Edits to a minibinder for an acyl carrier protein

The target was an acyl carrier protein from Alteromonadales: MPAQQTLIEAFAVALEIEPQEVVDSLTYSEHPKWDSTAHMILVAQLEADFDVMFEIDDIIDMSSVKKAKEILTKYQPSLSFDG

The starting binder was: SSSSSVEADERLENMSPEEIRALVRVMARYISELEKRGRNPKDIEFLKIILDVLRKLLELYEYLAEAGGDDEDDDELKEFIKKNLEKAEEILNN

This is the structural model for those sequences.
Amino acid sequence: MPAQQTLIEAFAVALEIEPQEVVDSLTYSEHPKWDSTAHMILVAQLEADFDVMFEIDDIIDMSSVKKAKEILTKYQPSLSFDG
Amino acid sequence: SSSSSVEADERLENMSPEEIRALVRVMARYISELEKRGRNPKDIEFLKIILDVLRKLLELYEYLAEAGGDDEDDDELKEFIKKNLEKAEEILNN
């Protein structure tokens, strides 16, 4: 499954939003459903889906969908989120 | 941080015990890392996020236990949640 779709589904499930709402500019401060519960579910889901273990600084810095892509690419440089 | 978060817990109610256990295992790993680190602002912020989620989980499982007689798997998960919550609180307060 493409990395973009995997990431979109993880966000959609964790935040309980539609996949089309998962855009790069989506931020925790902007979306009320991106709370502490969603954040931890998202982290757990991304770790499982991409087989990574985030450092704490990266978890706190993961404040947008764009940031999530940048952080994941740091752990797996071969990832592509563009078509 | 208000009572409105009660309805947001629907995600947790819809998760299977296995999914909850996996989530708590992830948090437990980070609690162990936080125990070894200094108390910089990002560590404190993350610890508070973990505490918030663990408190919601404990409240959910206490509610489920009181609402109906329950099985041993729920009791074991509740104790796992409680143990990790207590450890996280000790780190924050010490």

All structures and binding effects here are model predictions, and experiments might show something different.

The first variant combined p.Ala8Arg and p.Arg29Gly. Ala8, in the binder's helix 1, grazed target Asp35, while Arg29, in helix 2, formed a salt bridge with target Glu47 and lay against target Met53. The pair was expected to leave the complex essentially unchanged, so the starting design remained the template, the best design so far. Neither new residue kept a steady contact, suggesting that this salt bridge was dispensable.

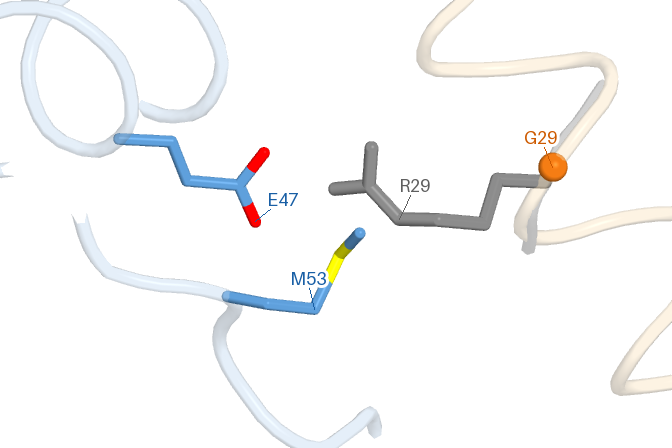
The p.Arg29Gly edit beside target Glu47 and Met53, with the old side chain gray, the new one orange and target residues blue. Each close-up shows one of several predicted models, with close polar atoms joined by dashes; the discussion ignores those that don't recur across predictions.

Next came p.Leu23Phe in helix 2 and p.Val53His in helix 3. Both old residues touched target Met40, with Leu23 also reaching target Ile41 and Val53 target Ser36. With these edits applied, predicted binding was greatly reduced. Phe23 kept its partners, but His53 left Met40 and hydrogen-bonded to target Thr37, and binder Lys42 lost its salt bridge to target Asp61. Bulky rings may have fitted poorly around Met40.

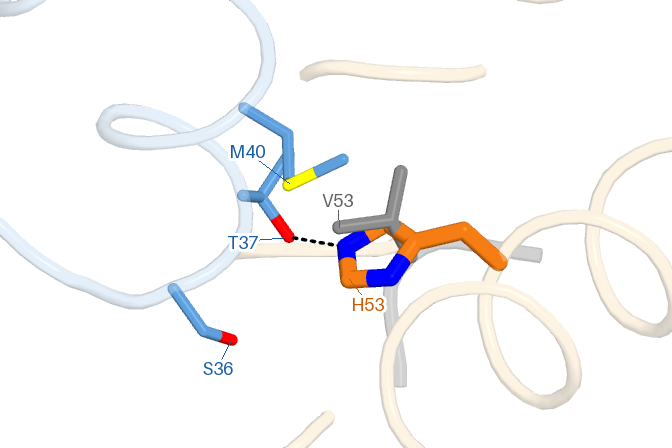
The p.Val53His edit with target Ser36, Thr37 and Met40.

Another variant paired p.Arg11Lys with p.Phe46Leu. Arg11, in helix 1, hydrogen-bonded to the target backbone at Ala14 and Lys33, bridged to Asp35 and touched Glu16, Ala38 and Ile41. Phe46, in helix 3, covered target Met40, Ile56, Ile59 and Ile60. The edits rendered the binder more potent in the prediction, and this variant became the template. Lys11 kept the Lys33 and Asp35 interactions and rested against target Leu15, Glu16 and Thr37. Leu46 retained the isoleucines, while binder Ile50 took up contact with Met40. A smaller hydrophobic residue may have let helix 3 settle better, though neither edit was tested alone.

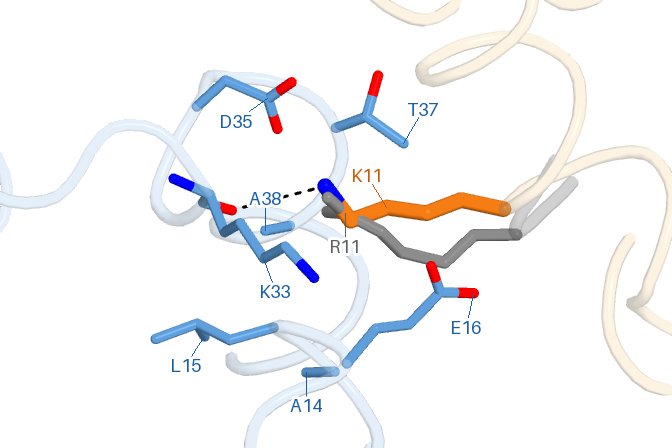
The p.Arg11Lys edit among target Ala14, Leu15, Glu16, Lys33, Asp35, Thr37 and Ala38.

On this template, p.Ile50Leu changed that neighbor of target Met40, and p.Asp74Lys changed a helix 4 residue with no steady target contact. Note: these edits were expected to leave the complex about as strong, and the template stayed. Leu50 still met Met40 and Lys74 found no partner, so a similar hydrophobic shape apparently served equally well at position 50.

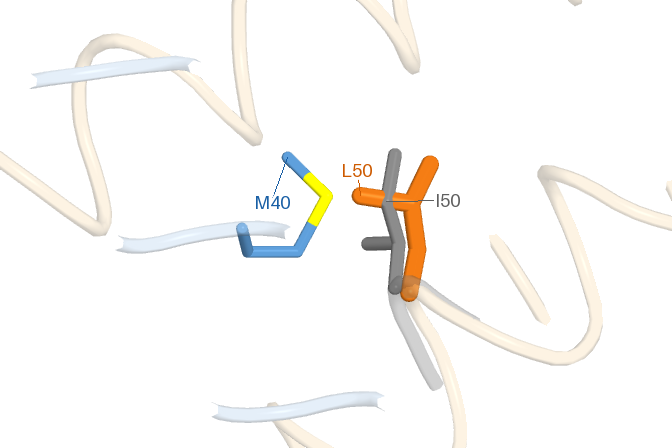
The p.Ile50Leu edit next to target Met40.

The edit p.Leu12Lys, at a helix 1 residue touching target Thr37, was joined with p.Leu23Phe, over target Met40 and Ile41. With both applied, modelled binding fell sharply. Lys12 moved to target Glu16, which binder Lys11 no longer touched, and Phe23 extended to target Ala44. Both variants containing Phe23 had fared much worse, hinting that the ring was too large, although each carried another edit.

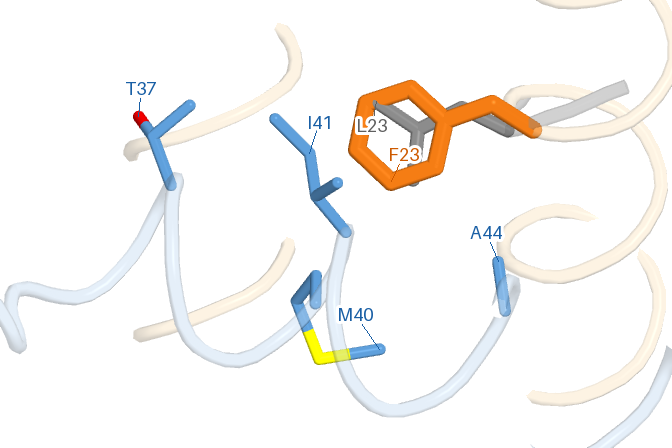
The p.Leu23Phe edit with target Thr37, Met40, Ile41 and Ala44.

The following variant carried p.Lys11Glu and p.Val53Lys. Lys11 had bridged to target Asp35 near Glu16, and Val53 had rested on target Ser36 and Met40. The edits rendered the binder far less potent in the prediction. No reliable bound arrangement emerged, so new contacts could not be read. Plausibly, Glu11 was repelled by the acidic target residues, and Lys53 brought a charge into a site suited to hydrocarbon.

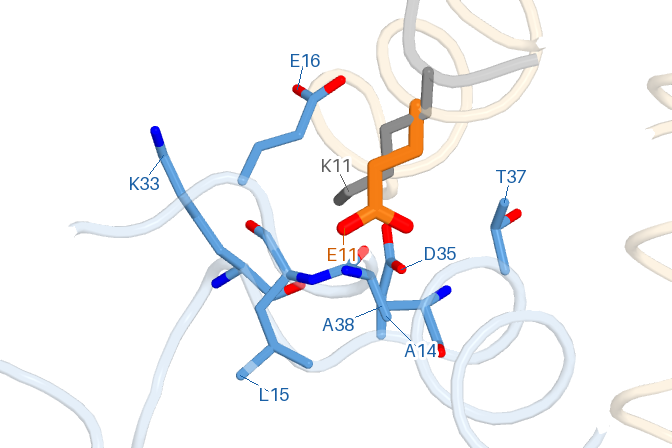
The p.Lys11Glu edit, laid onto the template's pose, near target Glu16, Lys33 and Asp35.

In helix 2, p.Val26Leu altered a contact with target Ala44, and p.Arg29Leu replaced the partner of target Glu47 and Met53. The complex was expected to be about as strong as before, and the template was kept. Leu26 reached Ala44, Glu47 and Met53, whereas Leu29 only brushed Met53. Again the Arg29 salt bridge seemed expendable.

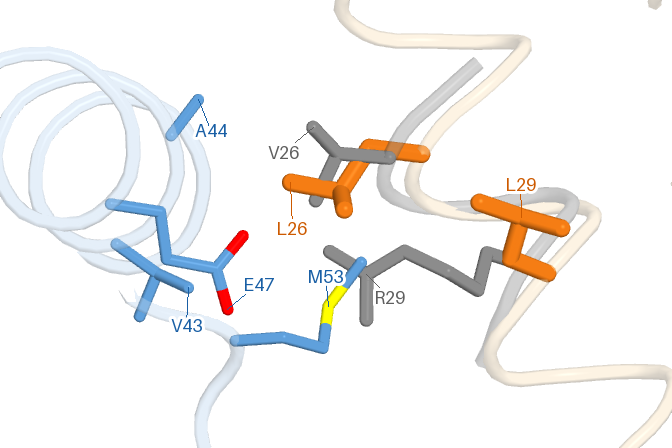
The p.Val26Leu and p.Arg29Leu edits with target Val43, Ala44, Glu47 and Met53.

Then came p.Tyr30Asp and p.Lys42Tyr. Tyr30, in helix 2, hydrogen-bonded to target Glu47 and the Phe54 backbone, with its ring against those residues, Ile56 and Ile59. Lys42, in helix 3, lay along target Asp57 and Ile60 and bridged to Asp61. With these edits applied, predicted binding was reduced. Asp30 touched only Ile56, and Tyr42 only Ile60. The lost ring, hydrogen bonds and charge pairing could all have contributed.

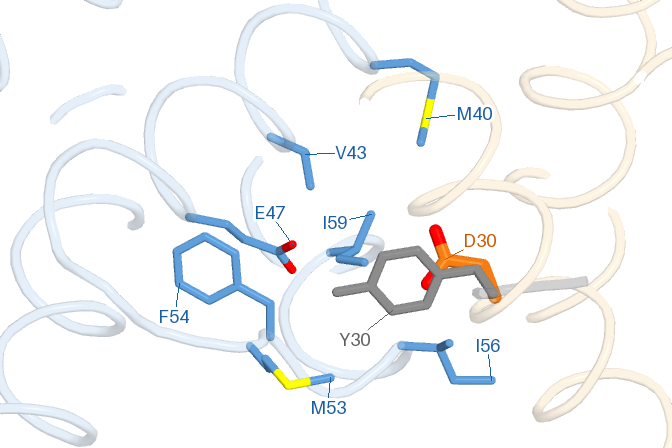
The p.Tyr30Asp edit among target Glu47, Phe54, Ile56 and Ile59.

The pair p.Leu12Met and p.Leu34Ala changed residues touching target Thr37 and Ile56, respectively. It rendered the binder neither more nor less potent in the model and was not carried forward. Met12 kept Thr37, and although Ala34, in helix 2, scarcely reached Ile56, binder Asp43 gained contact there. Both positions appeared to tolerate some change in nonpolar shape.

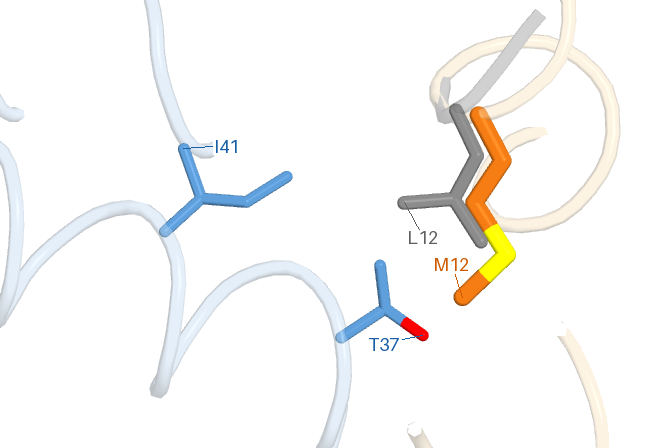
The p.Leu12Met edit with target Thr37 and Ile41.

In helix 3, p.Lys42His replaced the partner of target Asp57, Ile60 and Asp61, while p.Asp52Ser shortened a residue lying against target Ser36. Note: the pair was expected to weaken the complex greatly. His42 retained only Ile60, and Ser52 made just a glancing contact with Ser36. Histidine, shorter than lysine and mostly uncharged, probably could not serve the acidic patch, but the edit at 52 may have mattered as much.

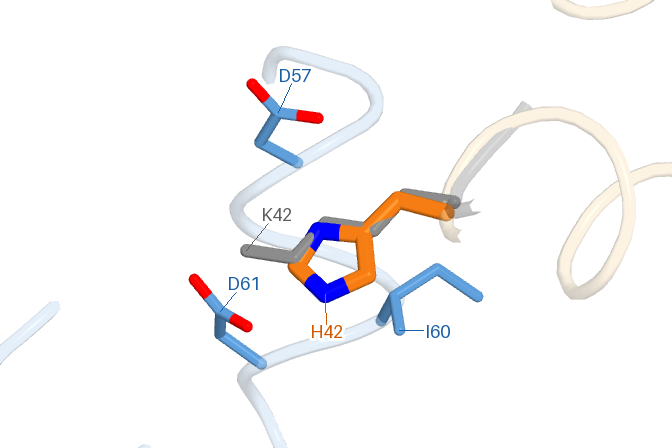
The p.Lys42His edit with target Asp57, Ile60 and Asp61.

The same helix received p.Leu46Met and p.Ile49Val. Leu46 had touched target Ile56, Ile59 and Ile60, and Ile49 target Ser36 and Met40. With these applied, computed binding was reduced. Met46 lost Ile56, and binder Glu45 lost Ile60, while Val49 kept its partners. A flexible methionine and a shorter valine may have filled this hydrophobic surface less snugly.

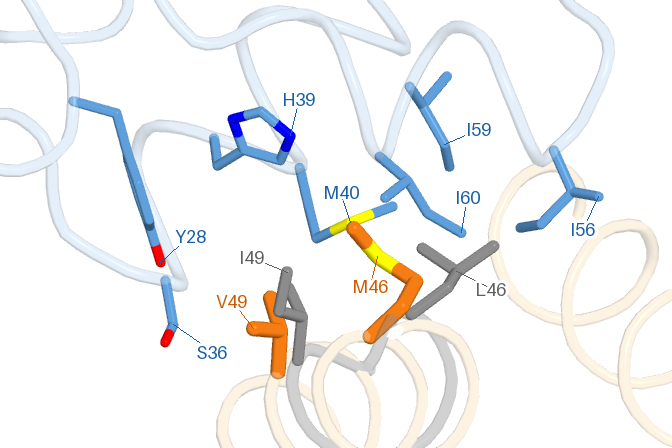
The p.Leu46Met and p.Ile49Val edits near target Ser36, Met40, Ile56, Ile59 and Ile60.

A further variant combined p.Arg29Tyr, beside target Glu47 and Met53, with p.Leu46Arg, on the target's isoleucine cluster. The edits rendered the binder far less potent as modelled. Tyr29 kept only Met53. Arg46 gained a salt bridge to target Asp57 and a hydrogen bond to the Ile56 backbone, but left Ile59, and binder Lys42 lost Asp57 and Ile60. Since position 29 had tolerated other edits, the charge at hydrophobic position 46 was the likelier cause.

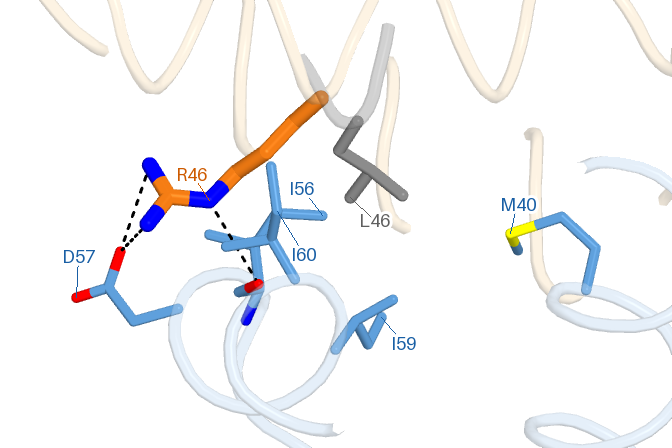
The p.Leu46Arg edit with target Met40, Ile56, Asp57, Ile59 and Ile60.

Next, p.Met27Ile in helix 2 accompanied p.Ile49Val. Both old residues touched target Met40, and Ile49 also met target Ser36. The pair was expected to weaken the complex. Ile27 hardly reached Met40, and binder Tyr30 moved toward target Met40 and Val43, giving up Phe54. Val49 again kept its partners in a weaker design, suggesting that side-chain length mattered around Met40.

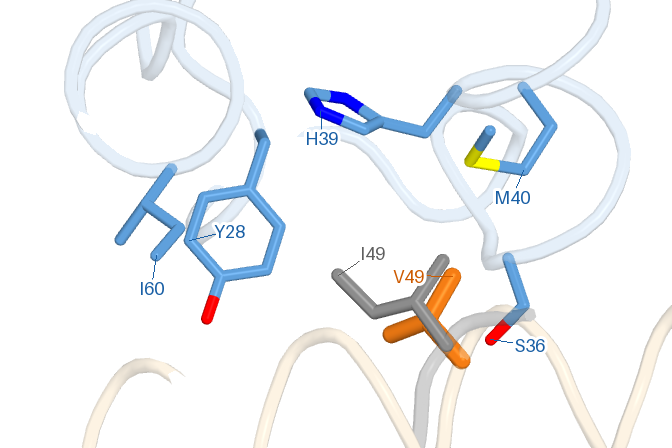
The p.Ile49Val edit near target Ser36 and Met40.

The edit p.Leu46Met, over target Ile56, Ile59 and Ile60, was then paired with p.Asp52Asn, beside target Ser36. With both applied, predicted binding dropped steeply. Met46 kept the isoleucines and added target Met40, but Asn52 only skimmed Ser36, and binder Tyr30 lost its close fit against target Glu47 and Phe54. Both variants replacing Asp52 had fared much worse, so its carboxylate may have mattered, though the contacts did not show why.

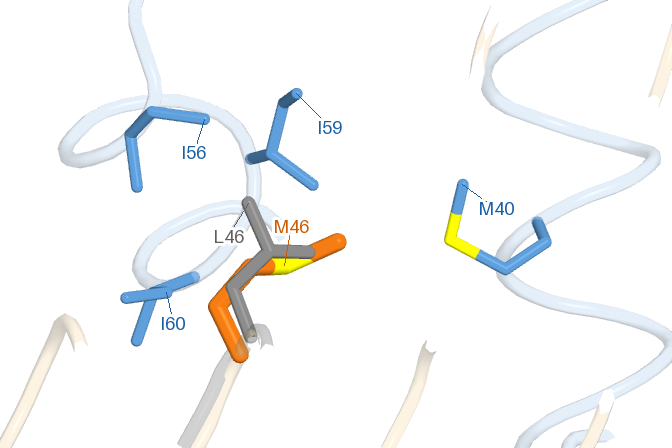
The p.Leu46Met edit with target Met40, Ile56, Ile59 and Ile60.

The edits p.Asn40Thr, in a binder loop, and p.Glu62Asp, in helix 3, changed residues without steady target contacts. They rendered the binder neither more nor less potent in the prediction, and the template stood. Neither new residue engaged the target, consistent with mild changes outside the interface.

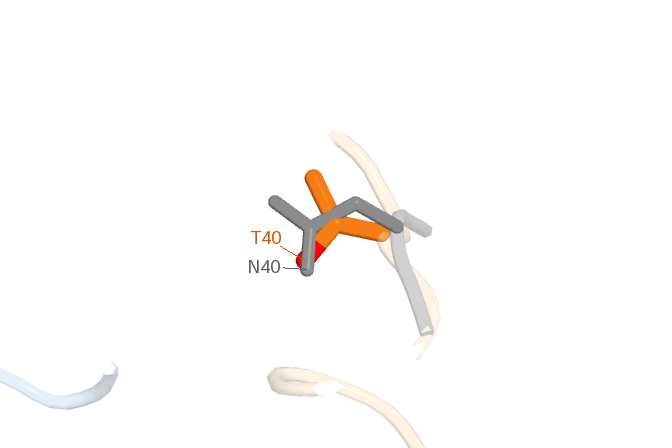
The p.Asn40Thr edit, with no target residue close enough to be drawn.

Another variant joined p.Tyr30Trp, at the residue spanning target Glu47, Phe54, Ile56 and Ile59, to p.Glu45Arg, at a helix 3 residue touching target Ile60. Note: these edits were expected to weaken the complex severely. Trp30 kept the Glu47 hydrogen bond and added target Met40 and Val43, but lost Phe54. Arg45 had no steady partner, and binder Ile50 and Asp52 lost their contacts. The larger ring may have unseated helix 3.

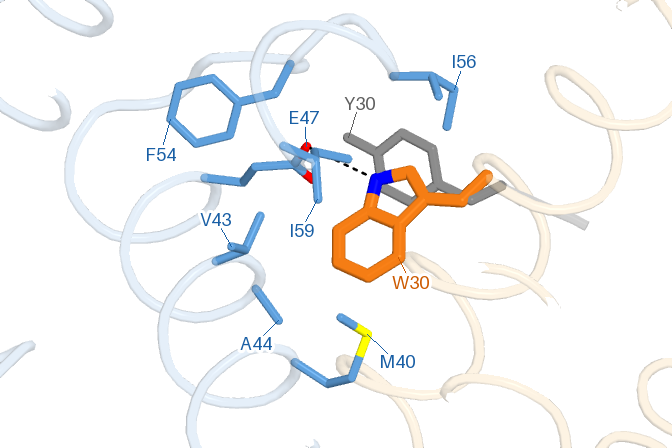
The p.Tyr30Trp edit among target Met40, Val43, Glu47, Phe54, Ile56 and Ile59.

In helix 1, p.Asp9Met was combined with the loop edit p.Asn40Thr, and neither old residue had a steady target contact. With these applied, predicted binding was enhanced, and the variant became the template. The new residues made no steady contacts either, leaving the gain unexplained. Thr40 had appeared before without benefit, which pointed tentatively to position 9, perhaps through removal of a negative charge from a binder facing an acidic target.

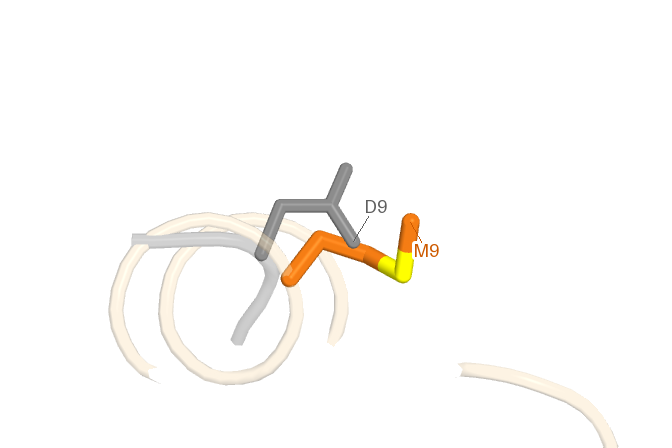
The p.Asp9Met edit, with no target residue close enough to be drawn.

On the new template, p.Ala22Arg changed a helix 2 residue with no steady contact, and p.Glu45Ala trimmed a neighbor of target Ile60. The pair left modelled potency about the same and was not adopted. Arg22 reached target Ala48 and Ala45 still touched Ile60, suggesting that the glutamate's charge was not needed there.

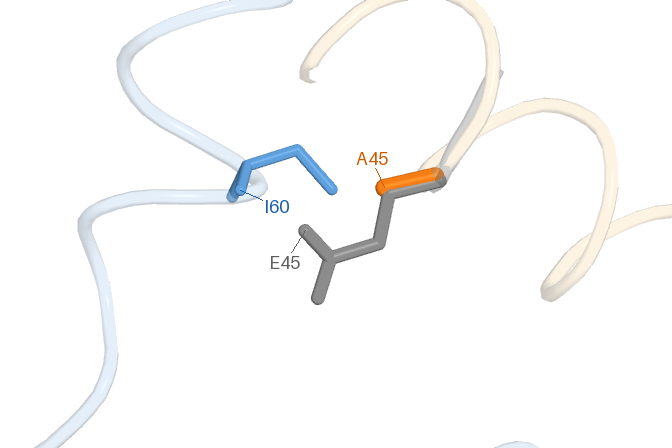
The p.Glu45Ala edit next to target Ile60.

The edit p.Lys42Gly removed the side chain serving target Asp57, Ile60 and Asp61, while p.Val53Lys altered a residue against target Ser36, Thr37 and Met40. Together they were expected to weaken the complex greatly. As in the earlier Lys53 variant, the model found no trustworthy bound arrangement. A charge at 53 was the shared suspect, though losing Lys42 probably hurt as well.

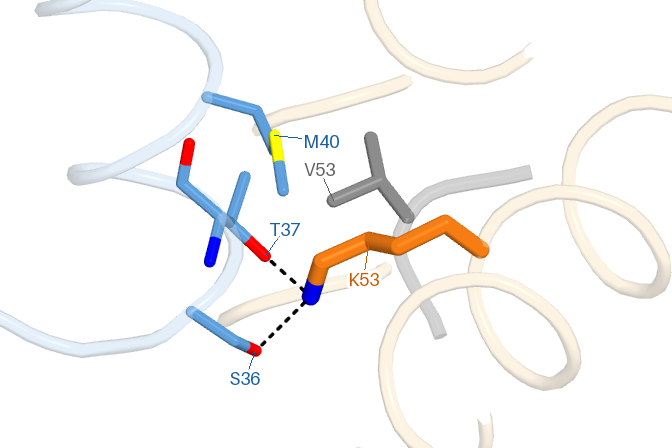
The p.Val53Lys edit with target Ser36, Thr37 and Met40.

The best design overall carried p.Asp9Met, p.Arg11Lys, p.Asn40Thr and p.Phe46Leu. It was predicted to bind better than the starting design, with a confidently modelled interface in which Lys11 now hydrogen-bonded to the target's Ala14 backbone and touched Glu16 and Ile41.

Its sequence was: SSSSSVEAMEKLENMSPEEIRALVRVMARYISELEKRGRTPKDIELLKIILDVLRKLLELYEYLAEAGGDDEDDDELKEFIKKNLEKAEEILNN

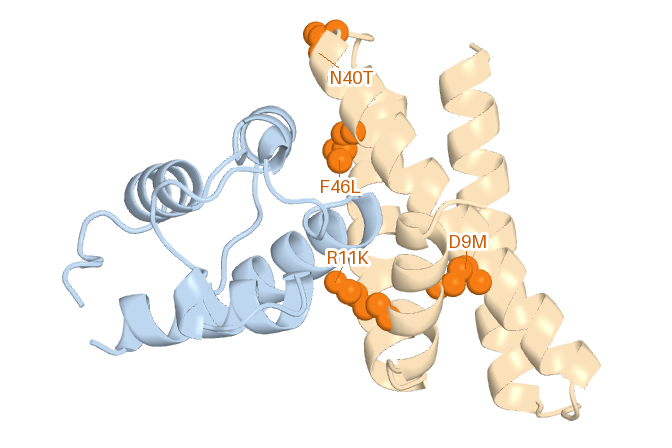
The whole final complex, with the target pale blue, the binder pale orange and side chains that differ from the start shown as orange spheres.

Although edits were always tested in pairs, the predictions favored a consistent pattern: well-fitted aliphatic side chains over the target's hydrophobic surface, with positive charges at its acidic edges. Target Met40 and its neighbors were best served by binder Leu23, Met27, Ile49, Val53 and isoleucine or leucine at 50. Target Ile56, Ile59 and Ile60 suited leucine at binder position 46, alongside Tyr30, whose ring and hydroxyl also engaged target Glu47 and Phe54. The predictions further favored lysine at binder position 11 near target Glu16 and Asp35, lysine at 42 for target Asp61, and aspartate at 52 beside target Ser36. Binder positions 26, 29, 34 and 45 offered some freedom. They disfavored rings at binder positions 23 and 53, charges at 46 and 53, methionine at 46, valine at 49, an acid at 11, and replacement of Tyr30, Lys42 or Asp52, even where a variant gained new contacts.